# Tuning a minibinder against ribosomal protein bS16

The target is the bacterial small ribosomal subunit protein bS16.

Target sequence: MVKIRLTRVGAKNKPAYRIVAMDSREPRDGKHLEILGFYDPKTDPATIQLKEERILYWLSQGAQPTDTVLSILKRYGVWDKFLAMKKSAKSSA

Starting binder: GESESGMKFDTKDGFFIIPPNSLEMFVGLFADTYSVEEMEEIFERFKEKHPENYEKFKKHFEEFLKRFKEEKKKLQ

Computed backbone of the complex, before any changes:
């Protein structure tokens, strides 16, 4: 199973995160399949970088976002776009 | 929401949102993510869409690109 999750980067006392697609069997700091973005909650507003097309691809393949990633995807509009894609695919099929 | 008060930059495969005064903090990350050509294209696209905001923060964009190119030399 593929998960979309945060992996911590940067200094230990300065948390920032990569958003990654990762096999769920890998350790938390193990090999990732693809880097999908970056998230830094320390800035105001938060700094976010999203490879939206790649995220939508992995979601379409059944990748499961963690609760934290899901919150990010909802906040920045990617989850709604995924749901709209699912409706369009159903109508086209 | 207030997350939308940062500047949004469209990229080929997505976007990023960053406050203009925070650009310097992310030079290294962006140098790992984008080529010089991609970064210049992203800023040119922002300038086309938001010319007033581009002019307002022009010195921040120019300094960022200078440091971005310097960081790229370190990664070679």

All structures and binding effects here are computer predictions, not experimental findings.

## 1. Would S5G+L29I likely loosen the binder's hold?

Prediction: Unlikely; the hold probably stays the same. The binder's loop position 5 still grazes target Pro45, and helix position 29 rests against target Phe38 with either isomer. The starting design remains the baseline.

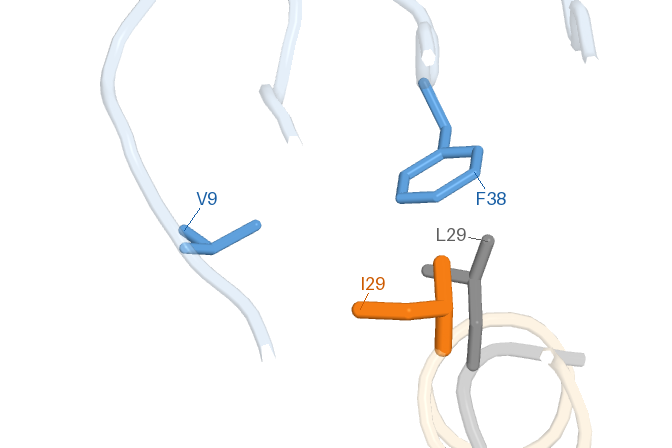
L29I near target Val9 and Phe38, with the old side chain gray, the new one orange and target residues blue. Throughout, dashed lines are the polar contacts of just the one model drawn; the text follows the consensus of the predictions, so the two can differ.

## 2. Does E2P+G6A+F16T+S22K improve binding?

Prediction: No, it makes binding far worse, leaving no reliable placement on the target. Three mutations affect loop residues with little or no contact. Losing the binder's Phe16, a strand residue lying against target Gln49, is a plausible but unproven cause.

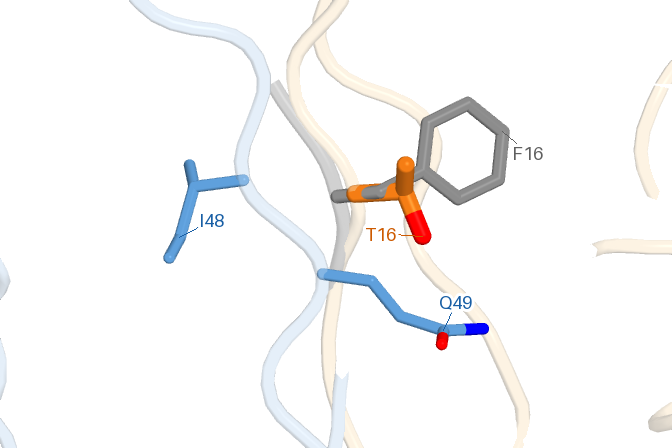
F16T beside target Ile48 and Gln49.

## 3. What happens to binding with G6A+F16V+S22K+F26I?

Prediction: Binding probably deteriorates. The binder's Ala6 settles against target Pro45, and Val16 still meets target Gln49. However, helix residue Phe26 covered target Phe38, Asp40, Thr43 and Thr47, and Ile26 holds none of them, suggesting this patch needs the ring's reach.

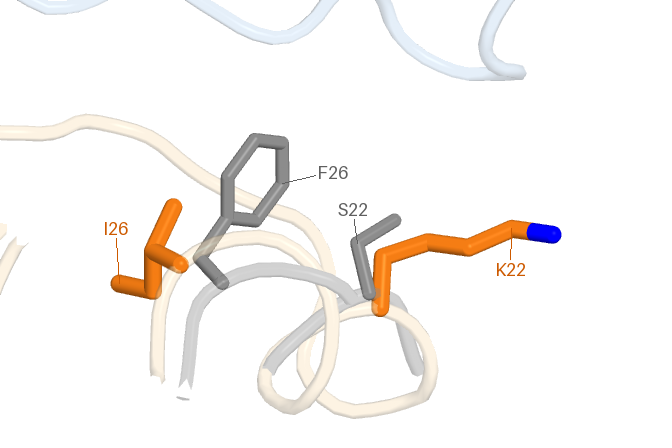
F26I and S22K, with the old binder laid onto the new pose and no target residue close enough to draw.

## 4. Would S3Y+I18V likely weaken the grip?

Prediction: Unlikely; little changes. The binder's new Tyr3 reaches from its loop to target Tyr76, while strand residue Val18 touches target Thr47 as isoleucine did. The extra aromatic contact brings no clear gain.

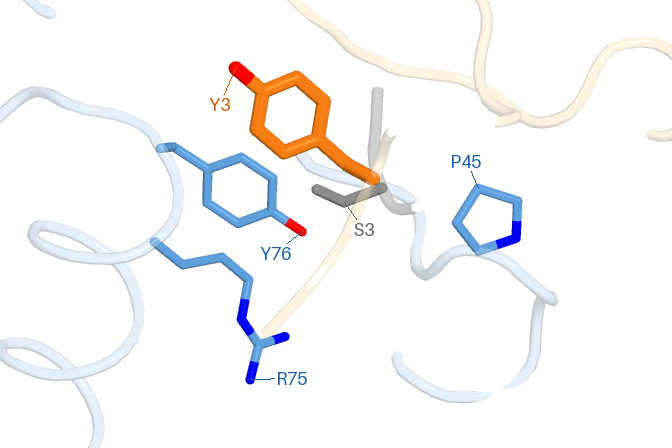
S3Y near target Pro45, Arg75 and Tyr76.

## 5. Does G6R+F15K+F16D+F26E strengthen binding?

Prediction: No, binding is much worse, and the complex cannot be modelled with confidence. The binder's Phe15 had nestled among target Leu50, Glu52, Tyr76 and Val78. Replacing it and two other interface rings with charges probably sacrifices nonpolar contact, since charged groups are costly to pull from water.

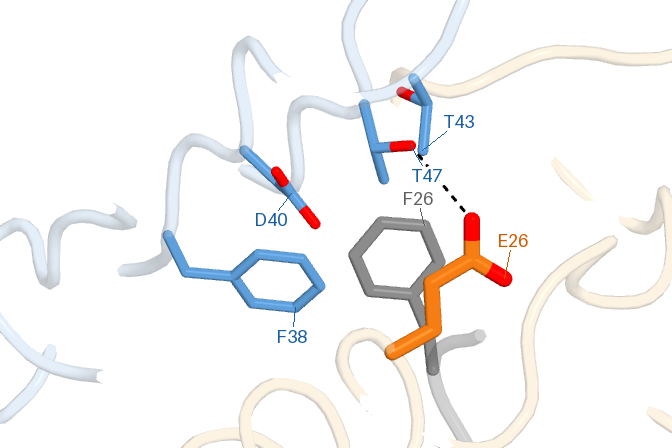
F26E by target Phe38, Asp40, Thr43 and Thr47.

## 6. How does binding respond to F16W+I17P+S22Q+A31V?

Prediction: It probably deteriorates sharply, with no dependable pose. The binder's Ile17 had made a backbone hydrogen bond with target Ile48 and leaned on target Tyr76. Proline lacks a backbone NH and disrupts strand pairing, making it the leading suspect of the four.

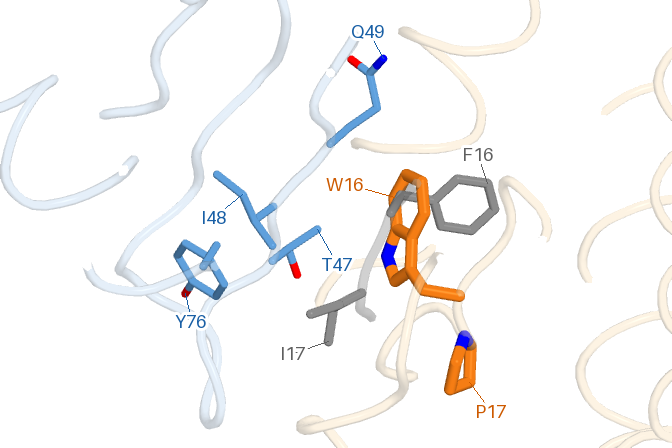
I17P and F16W, laid onto the earlier pose, near target Thr47, Ile48, Gln49 and Tyr76.

## 7. Would I18V+Y34F likely compromise the hold?

Prediction: Unlikely; it stays about level. The binder's Val18 keeps contact with target Thr47. Removing the hydroxyl from binder loop residue Tyr34 ends its hydrogen bond to target Gln49, so that bond seems dispensable here.

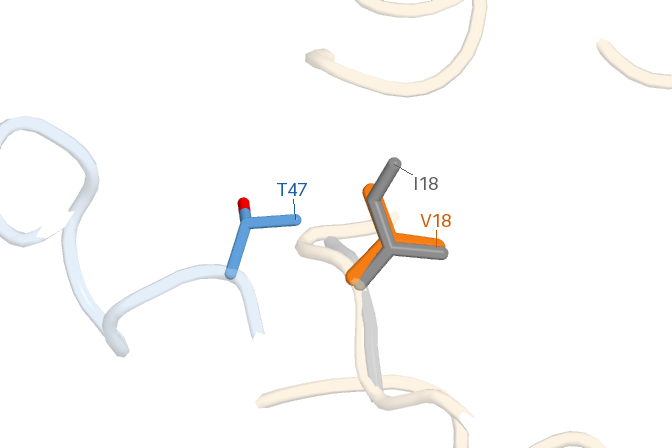
I18V beside target Thr47.

## 8. Does S3H+F15M+F16M+F26V improve binding?

Prediction: No, it makes binding far worse, and the binder's position becomes uncertain. The three phenylalanines that met target Leu50, Gln49 and Phe38 give way to other nonpolar residues. Hydrophobicity alone therefore seems insufficient; broad, rigid rings may fit better.

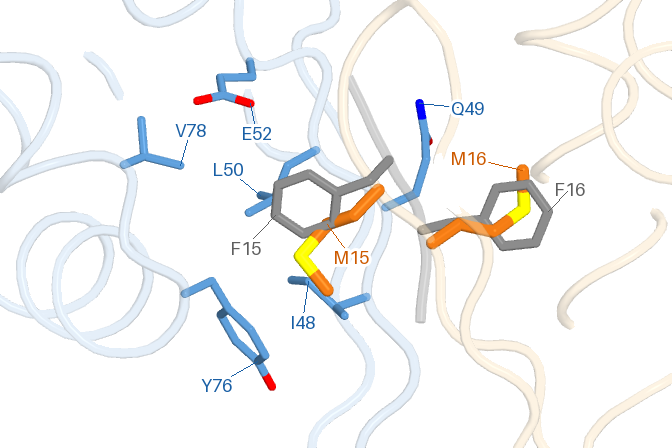
F15M and F16M near target Ile48, Gln49, Leu50, Glu52, Tyr76 and Val78.

## 9. What happens to binding with E2R+F16M+I17L+M25F?

Prediction: Binding probably declines. The binder's Met16 and Leu17 keep their predecessors' contacts, including the backbone bond to target Ile48. Arg2 stays clear of the target, and helix position 25 loses only a faint touch on target Thr43. The contacts do not explain the drop.

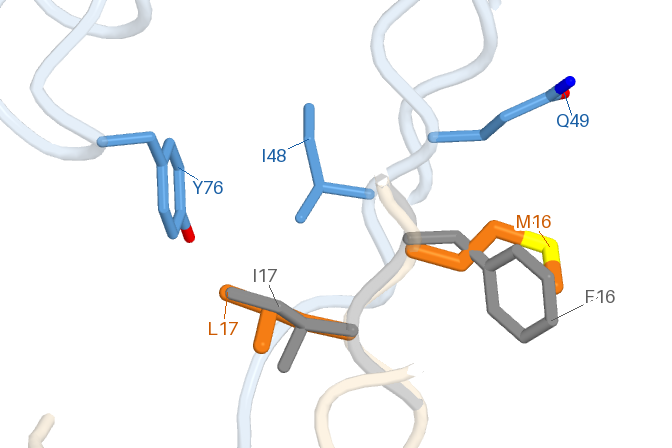
I17L and F16M by target Ile48, Gln49 and Tyr76.

## 10. Would S3Y+E4P+S5G+I18V likely loosen the hold?

Prediction: Unlikely; it probably stays the same. The binder's Tyr3 again finds target Tyr76, Pro4 and Gly5 brush target Pro45, and Val18 only skims target Thr47. The N-terminal loop appears tolerant but offers little.

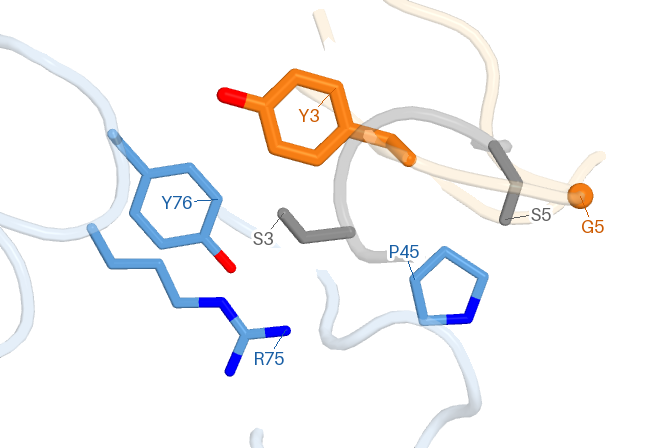
S3Y and S5G near target Pro45, Arg75 and Tyr76.

## 11. Does K12H+D13I+I18T+L29M strengthen binding?

Prediction: No, binding is much worse, with no trustworthy docking. The binder's Asp13 had lain against target Lys51 and made backbone bonds with target Glu52 and Glu53. Branched isoleucine may distort that loop, although the other mutations could contribute.

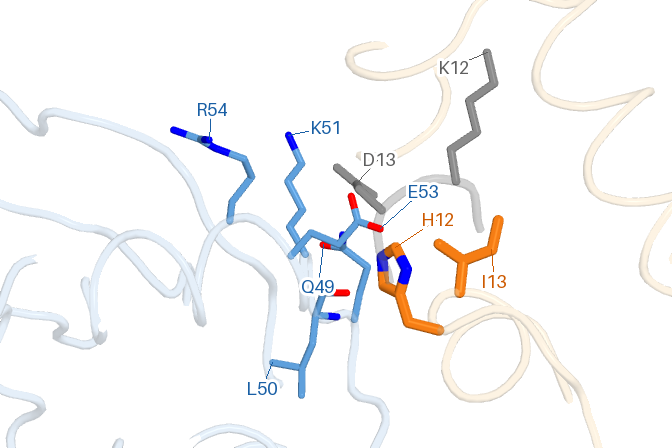
K12H and D13I, laid onto the earlier pose, near target Gln49, Leu50, Lys51, Glu53 and Arg54.

## 12. How does binding respond to S22K+L29I+D32E+T33D?

Prediction: Binding probably improves. Binder helix positions 32 and 33 previously only grazed the target. Now Glu32 forms a salt bridge with target Arg18, while Asp33 bridges to target Arg18 and Lys51 and hydrogen-bonds to target Gln49.

The binder's Ile29 adds a backbone hydrogen bond to target Arg18, its Phe30 comes against target Gln49, and Lys22 makes no lasting contact. Matching acids to this positive patch is the likeliest explanation. All four mutations enter the new baseline.

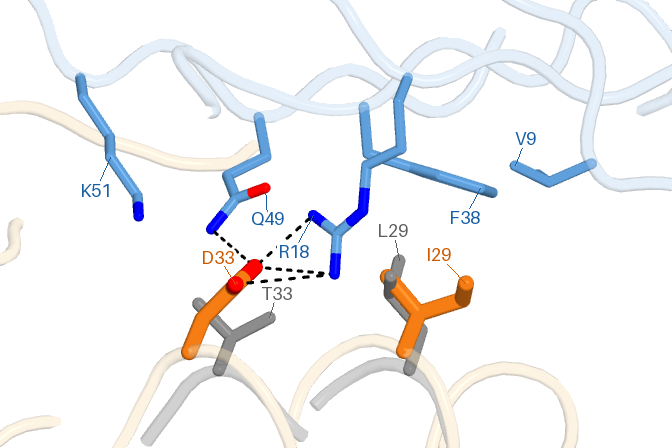
T33D and L29I among target Val9, Arg18, Phe38, Gln49 and Lys51.

## 13. Would S5G+F26L+F30L+D33N likely weaken the grip?

Prediction: Yes, severely. The binder's Leu26 keeps target Thr47 but loses Phe38 and Asp40, and Leu30 falls away from target Gln49. Asn33, similar to aspartate in shape but uncharged, loses the salt bridges and hydrogen bond. Smaller side chains and lost charge probably both hurt.

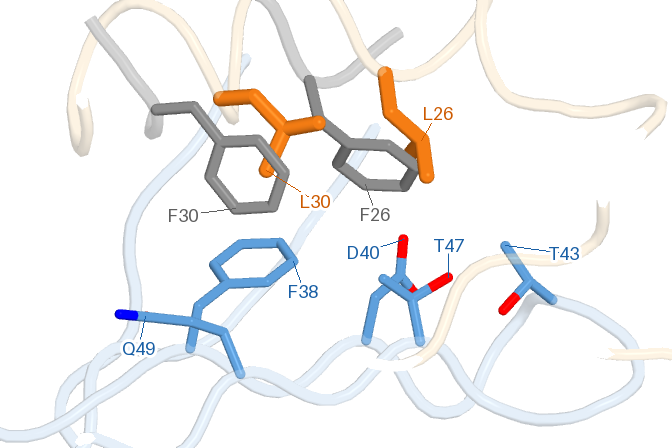
F26L and F30L near target Phe38, Asp40, Thr43, Thr47 and Gln49.

## 14. Does E32D+Y34R improve binding?

Prediction: No, it makes binding worse. The binder's Asp32 still pairs with target Arg18, and Arg34 still hydrogen-bonds to target Gln49, but Asp33 loses its own bond to that glutamine. A shorter acid, or a positive charge near the basic patch, may unsettle the network.

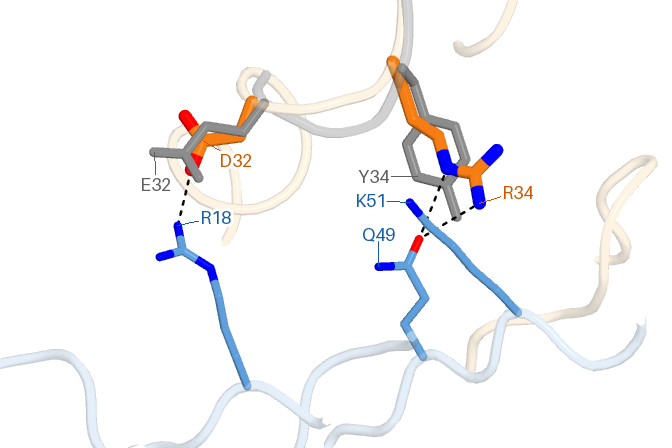
Y34R and E32D by target Arg18, Gln49 and Lys51.

## 15. What happens to binding with I29L+D33T?

Prediction: Binding probably deteriorates. Both mutations restore starting residues. The binder's Leu29 keeps target Phe38 but loses the backbone bond to target Arg18, and Thr33 gives up the salt bridges and hydrogen bond. Since L29I made little difference alongside S5G, the missing acid is the likelier cause.

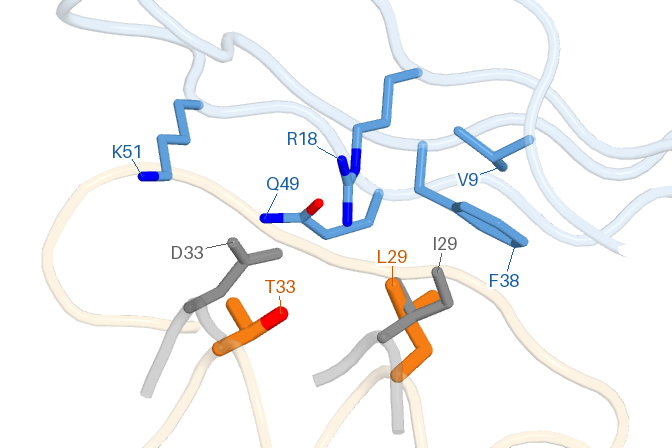
D33T and I29L near target Val9, Arg18, Phe38, Gln49 and Lys51.

## 16. Would I18V+K73R likely compromise the hold?

Prediction: Unlikely; the hold would probably tighten. The binder's Val18 touches target Thr47 as before, and position 73, in the last helix, makes no sustained target contact with either residue. Earlier variants carrying I18V were neutral, and the contacts leave this gain unexplained. Both mutations join the baseline.

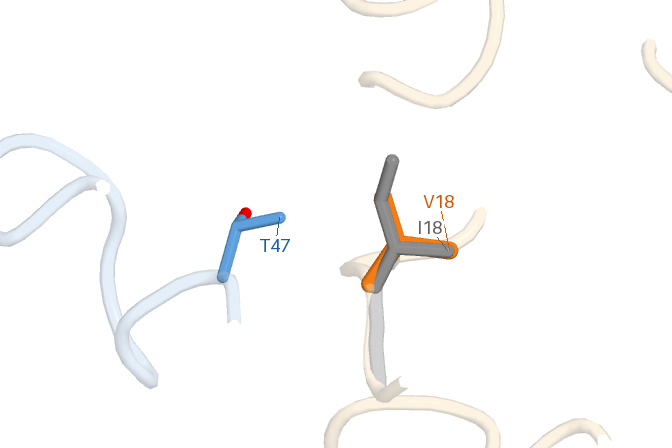
I18V next to target Thr47.

## 17. Does E4A+F15M+P19I+E32R strengthen binding?

Prediction: No, binding is far worse, and no convincing pose emerges. The binder gives up Phe15's ring against target Leu50 and Tyr76, and loop residue Pro19 against target Thr43. Arg32 also puts a positive charge where an acid paired with target Arg18, which probably causes repulsion. The baseline stands.

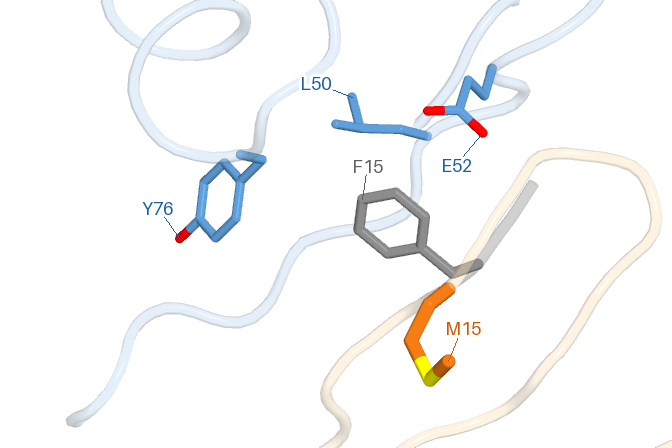
F15M, laid onto the earlier pose, near target Leu50, Glu52 and Tyr76.

## What bS16 wants from a binder

The best design comes from trial 16 and carries I18V+S22K+L29I+D32E+T33D+K73R. It is predicted to bind far better than the start, with a confidently modelled interface.

Final binder: GESESGMKFDTKDGFFIVPPNKLEMFVGIFAEDYSVEEMEEIFERFKEKHPENYEKFKKHFEEFLKRFKEEKRKLQ

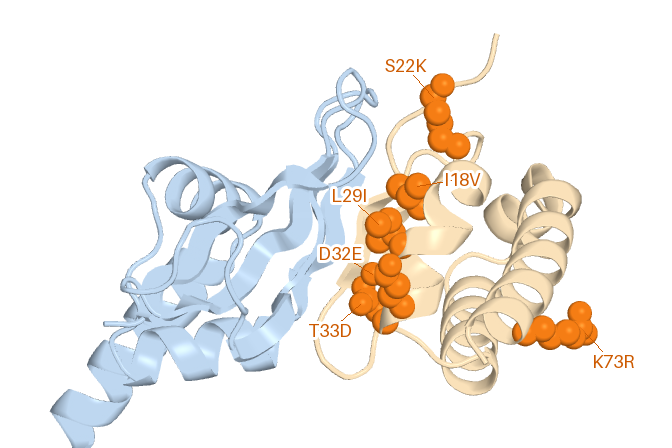
The final complex, with the target pale blue, the binder pale orange and side chains that differ from the start as orange spheres.

The predictions favor a binder strand paired with the target's, with Phe15 and Ile17 bonding through the backbone to target Leu50 and Ile48 while their side chains meet target Tyr76. Binder Asp13 extends the backbone bonding, Phe16 lies against target Gln49, and valine suffices at position 18.

On the binder's helix, they favor aromatic rings at 26 and 30, facing the target's Phe38 patch and Gln49, and a branched nonpolar residue at 29. Acids suit the basic patch: binder Glu32 for target Arg18, and Asp33 for target Arg18 and Lys51.

They argue against proline in the pairing strand, replacing the interface phenylalanines, removing the charge at binder position 33, and placing positive residues at 32 or 34. Because every trial combines mutations, these individual preferences remain inferences.